The binder covers a patch of the SUKH-3 immunity protein from Actinokineospora globicatena that is formed mostly by loops and mixes acidic, polar and aromatic side chains. The binder is an 88-residue helical minibinder. All structures and binding effects described here are computed, and none is measured.

Target sequence: MRESYVWAPQTFEVLRAVGWTSDRAVDTARWEAEIGAGGFTIGDPTFEPTRRFLAEFGDLEVDDHGPGIPKGCIWFTIAPLAIWRRAASAVRTAERLGVNQVYPIGHVQGHAILVMSDEGEVYVDWGPGHANLGSEREAIARLIQGDPVSVFNPRPS

Starting binder sequence: SREKREIAKTIKSFSPEQKKVFQEIFDLIMEGNWKKAYKIKLKHKDDPKLYDLVDKIFAHPFELIKIYLKKVIEYALADKDDEDELNN

Predicted complex (target, then binder):
Amino acid sequence: MRESYVWAPQTFEVLRAVGWTSDRAVDTARWEAEIGAGGFTIGDPTFEPTRRFLAEFGDLEVDDHGPGIPKGCIWFTIAPLAIWRRAASAVRTAERLGVNQVYPIGHVQGHAILVMSDEGEVYVDWGPGHANLGSEREAIARLIQGDPVSVFNPRPS
Amino acid sequence: SREKREIAKTIKSFSPEQKKVFQEIFDLIMEGNWKKAYKIKLKHKDDPKLYDLVDKIFAHPFELIKIYLKKVIEYALADKDDEDELNN
């Protein structure tokens, strides 16, 4: 099922500038091979949201900065191999998020991790706290808009 | 808070050169130029006190840096204290 999500015009312009197209479908084979080598289960329906997300957005980098540019965008990269390399590391993140399983999909600001849950939800995890950014395209829109604090859910302590 | 006090203490302990680099990184972060700030961070991997503090700042969402850390950092860079800010 193709997404019916409608991009805000400014978000659309940012996406186009970094190479996104409505029919984007890049080859995910190399990411799948490395993710699987790290012990993640990739031959299961739980991986399908991640595969779909990486096909549409993989390798995109958004770095919106500078005077006169709206400050709704922050630096993020859809680069699943840039964070964990082993499934054991993902277990702790999944527990912290309250989900069954997560897969690596990228990072924010060179530090916070982006993950996809088995249910198709995108999370950003800063360590001290995290946010559910919603589904695939909705999450991308929120990252570009730069408002992860509005959904921020700090760790209990 | 303990975190704010540790950050302020580290900044005040910086040499003039370390403070200049940290100021440059912080200014870039506040402008939203995270990638350029990150590249400067990497150039200083051999300075653990500076690198570790910058890395700690990078571990915060941008909005939290603006809300919680900005004043503490600015005051520490100016060699000042604000007890209300340090205690929150």

At the outset, binder N33 lies against target H65, and W34 against target Q109. Binder K35 forms a salt bridge with target E61 and meets target W75, while Y38 covers target W75 and G110. Binder A59 and P61 rest on target H111 and W126, respectively. All substitutions are in the binder.

For this binder, P61V with F62Q is predicted to hinder binding severely. Loop residue P61 originally sits against target W126, whereas F62, in helix 5, has no lasting target contact. The variant cannot be placed reliably on the target. Losing proline's backbone constraint may loosen the loop, but the two effects are not separated.

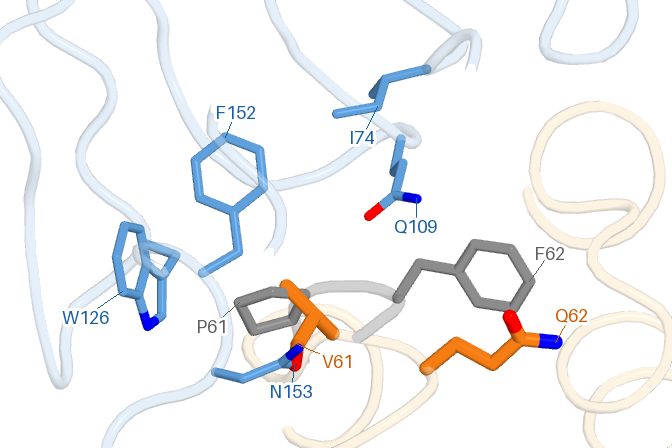
P61V and F62Q near target I74, Q109, W126 and F152, with old side chains gray, new ones orange and target residues blue. Here and below, any dashes link polar atoms that lie close in one sampled model; the text goes by what most predictions agree on, which may be fewer bonds.

F58M probably brings a loss in predicted affinity. In helix 4, F58 only grazes target Q109, H111 and W126, while methionine settles against H111. The contacts do not explain the loss, although a rigid ring may suit the site better than a flexible chain.

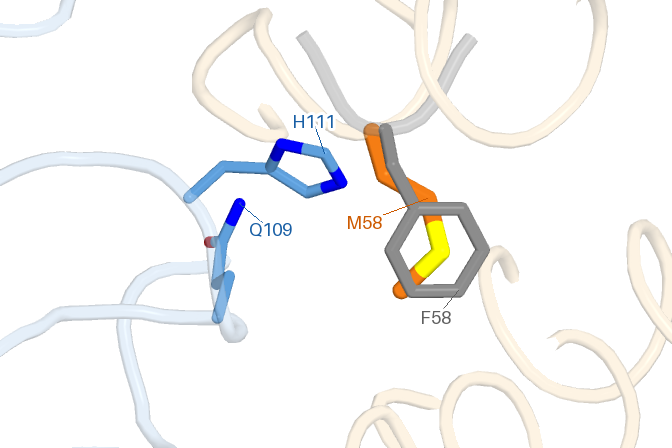
F58M beside target Q109 and H111.

Carrying M30N, the binder is greatly impaired in predicted binding. M30, in helix 2, makes no persistent target contact, yet the variant has no dependable bound position. Asparagine is polar and a poor helix former, so the effect may lie in the binder's own fold.

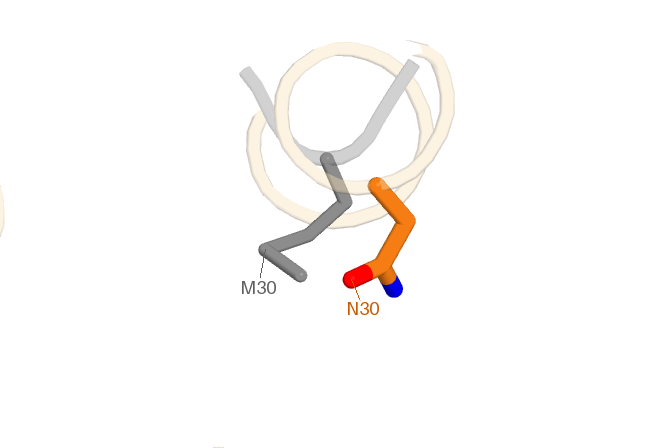
M30N, with no target residue close enough to be drawn.

The variant with A59I and L64Q should, by prediction, bind less tightly than the running best. Isoleucine retains alanine's contact with target H111, and Q64 in helix 5 brushes target F152, where leucine had no regular partner. However, the binder shifts, and its N33 leaves target H65. Extra bulk at position 59 is one possible cause.

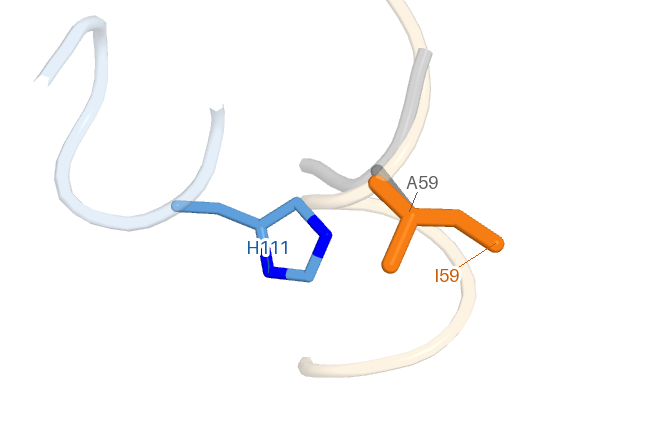
A59I beside target H111.

The sequence containing G32I and Y38M is modelled as binding far more loosely. Loop residue G32 skims target D64 and H65, and Y38 in helix 3 covers target W75 and G110. No reliable placement emerges for the variant. Either a stiffer turn or the loss of a ring against tryptophan could be responsible.

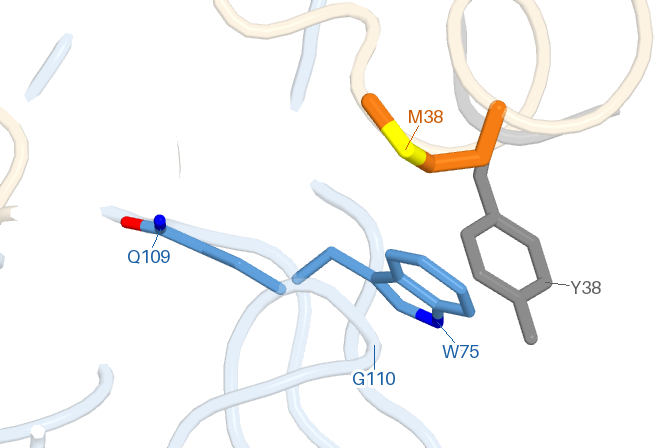
Y38M near target W75, Q109 and G110, with the variant laid onto the earlier design's pose.

With F62T, predicted binding is down relative to the running best. Phenylalanine has no consistent target contact here, and threonine only brushes target Q109, so the contacts offer little explanation. A side chain that branches close to the backbone may suit helix 5 poorly.

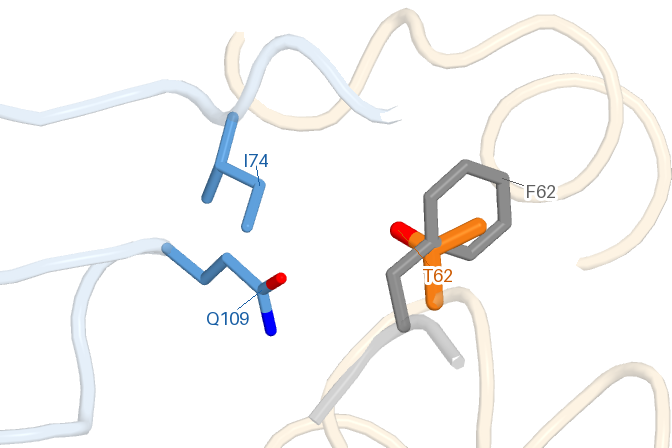
F62T near target I74 and Q109.

Together, W34F, D55S, H60Y and L64E are predicted to help binding greatly. In helix 3, F34 keeps tryptophan's contact with target Q109 and adds target W75. S55 in helix 4, like the aspartate before it, only grazes target H111. Loop residue H60 merely skims target W126, whereas Y60 lies against target P128 and F152 and hydrogen-bonds through its backbone to target Q109. Binder E64 gains a contact with target F152 that leucine lacks.

Elsewhere, binder F58 now rests on target Q109 and forms a backbone hydrogen bond to it, and binder E63 reaches target P148. Aromatic rings pair well with proline and phenylalanine, making Y60 a plausible contributor, but no substitution is isolated. All four enter the running best.

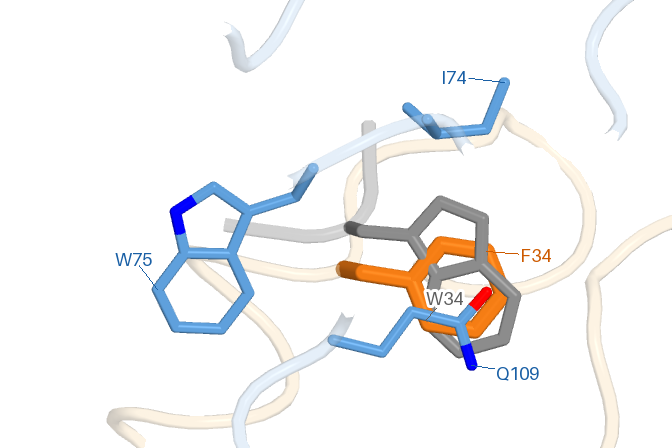
W34F beside target I74, W75 and Q109.

Y68R probably gives a gain in predicted affinity. Y68 in helix 5 has no sustained target contact, while arginine lightly reaches target F152 and P154. Its long chain and flat charged tip can lie along such rings, though contacts this faint may not account for the whole gain. Y68R is carried forward.

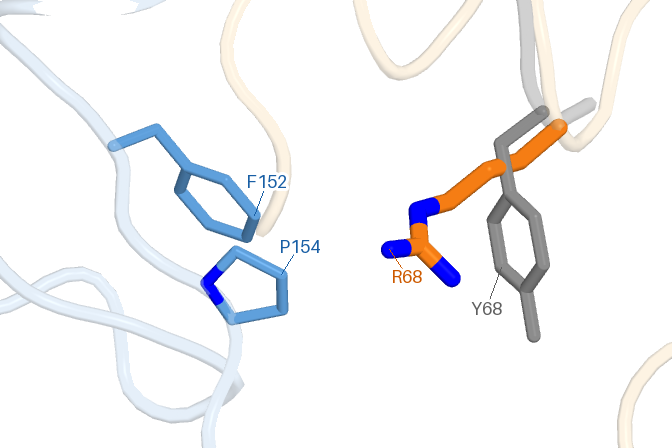
Y68R near target F152 and P154.

Carrying A59N, P61F, F62E and R68I, the binder is severely impaired in predicted binding. In the running best, A59 meets target H111 and P128, P61 meets target W126 and F152, and F62 now meets target K71 and I74. R68 sits at the fringe. The variant disturbs all four sites and cannot be positioned with confidence, so the loss is not traceable to any one.

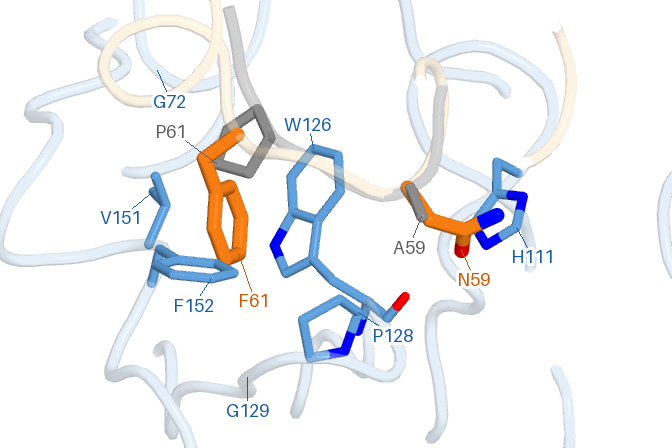
P61F and A59N near target H111, W126, P128 and F152, with the variant laid onto the earlier design's pose.

The F62L variant is expected to bind about as well as the running best. Leucine gives up phenylalanine's contact with target K71 but keeps target I74, suggesting that a ring is dispensable here. The running best retains F62.

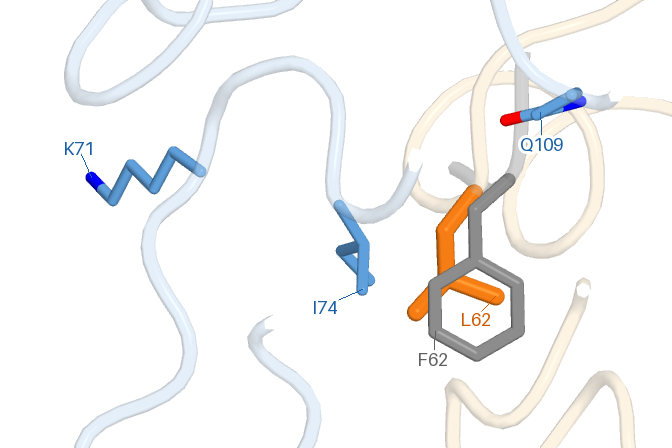
F62L beside target K71, I74 and Q109.

The sequence containing N33R and F58M is modelled as binding more loosely. Loop residue R33 meets target H65 just as asparagine does. M58 has a backbone hydrogen bond to target Q109 but lacks phenylalanine's close fit against target Q109 and H111. Binder F34 gains a backbone hydrogen bond to target D64 while leaving target I74 and W75, and binder F62 also leaves I74. The result agrees with that of F58M alone, although N33R may contribute.

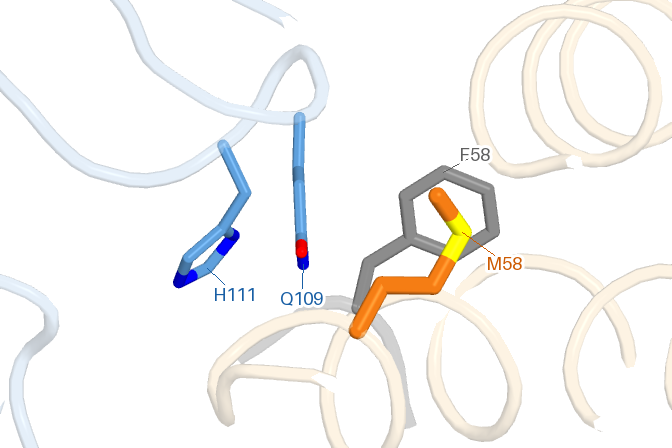
F58M near target Q109 and H111.

With F58Y and F62Q, predicted binding is up relative to the running best. Tyrosine preserves the ring against target Q109 and H111 and shows a backbone hydrogen bond to Q109. Q62 surrenders phenylalanine's contacts with target K71 and I74 and only brushes Q109. Binder F34 again trades target I74 and W75 for a backbone hydrogen bond to target D64.

Because that trade accompanies both a loss and a gain, it is unlikely to decide the outcome. Neither substitution can be credited alone, but the tolerance of F62Q here points toward P61V in the earlier pair, albeit in a different background. Both F58Y and F62Q are carried forward.

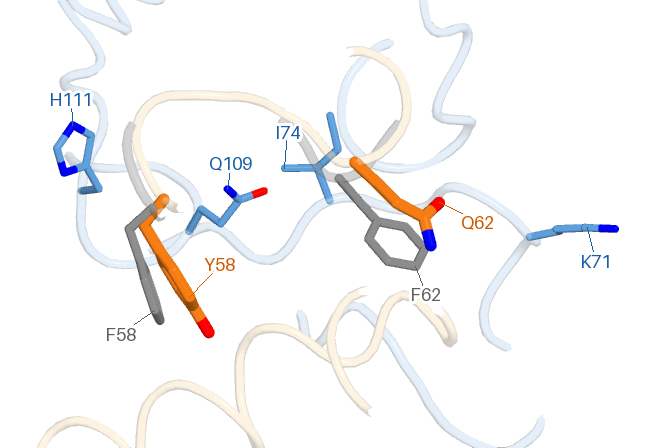
F58Y and F62Q near target K71, I74, Q109 and H111.

For this binder, G32N with P61Y is predicted to hinder binding severely. N32 skims target D64 and H65 as glycine does. Y61 keeps proline's contact with target W126 but exchanges target F152 for I74 and V124, and the binder moves. Binder E31 gains a backbone hydrogen bond to target H65, while binder Y58 loses its bond to target Q109 and A59 leaves target H111 and P128. The large ring may find new partners at the expense of its neighbors, though G32N could also matter.

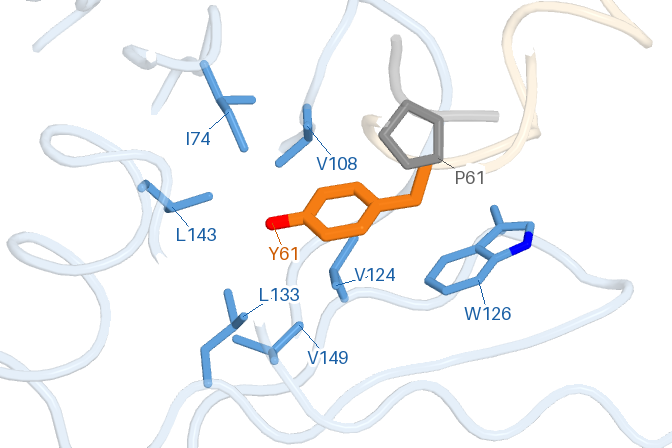
P61Y among target I74, V108, V124 and W126.

N33Q, F34I, K35R and Y58W together probably cause a large loss in predicted affinity. Q33 no longer holds target H65, and I34 stays against target Q109 without the backbone hydrogen bond to target D64. R35 still meets target D63 and W75, but of lysine's salt bridges to target E61 and D63 it keeps only the first. W58 retains tyrosine's contacts and adds a hydrogen bond to the backbone of target Q109, while binder A59 loses target H111. The scattered losses appear to outweigh the added bond.

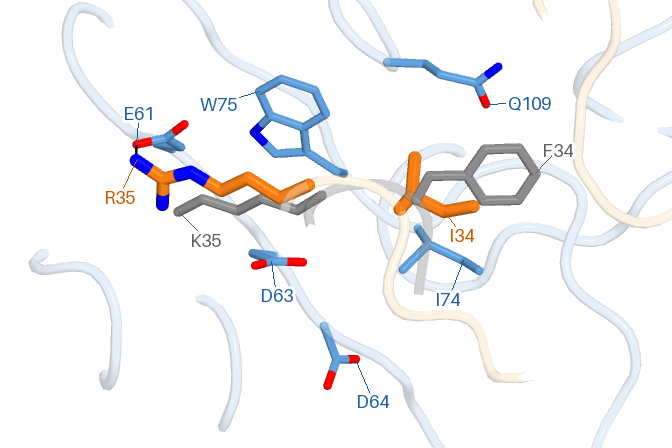
K35R and F34I near target E61, D63, D64, W75 and Q109.

The variant with Y58P and Y60R should, by prediction, bind much less tightly than the running best. Both tyrosines form backbone hydrogen bonds to target Q109, with Y58 resting on target Q109 and H111 and Y60 on target P128 and F152. The variant has no trustworthy bound position. It removes both rings, and proline, which lacks a backbone NH, may also distort helix 4.

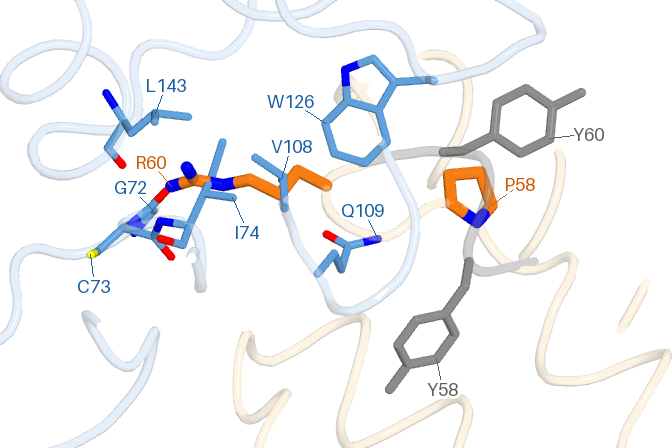
Y60R and Y58P near target I74, V108, Q109 and W126, with the variant laid onto the earlier design's pose.

The best design overall carries W34F, D55S, F58Y, H60Y, F62Q, L64E and Y68R. It is predicted to bind far better than the starting binder, and its interface is modelled with confidence.

Final binder sequence: SREKREIAKTIKSFSPEQKKVFQEIFDLIMEGNFKKAYKIKLKHKDDPKLYDLVSKIYAYPQEEIKIRLKKVIEYALADKDDEDELNN

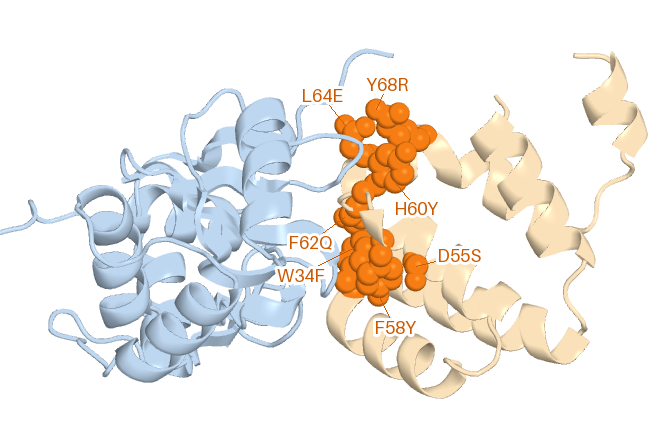
The whole final complex, with the target pale blue, the binder pale orange and side chains that differ from the start as orange spheres.

Against this target, the predictions favor two groups of binder contacts. In the first, N33 meets target H65, F34 meets target D64 and Q109, K35 pairs its positive charge with target E61 and D63, and Y38 lays a ring over target W75 and G110. In the second, aromatic Y58 and Y60 hold target Q109 through backbone hydrogen bonds, with Y58 against target H111 and Y60 against target P128 and F152. Compact A59 fits against target H111 and P128, and P61 against target W126 and F152. At the rim, binder E63 and E64 rest on target P148 and F152, and arginine is preferred to tyrosine at position 68.

The predictions disfavor methionine at binder position 58, asparagine at 30 and, in the starting background, threonine at 62, a position that otherwise accepts leucine or, alongside Y58, glutamine. Every variant replacing G32, A59 or P61 also fares worse, though always with other substitutions present, so keeping these compact residues is the cautious choice.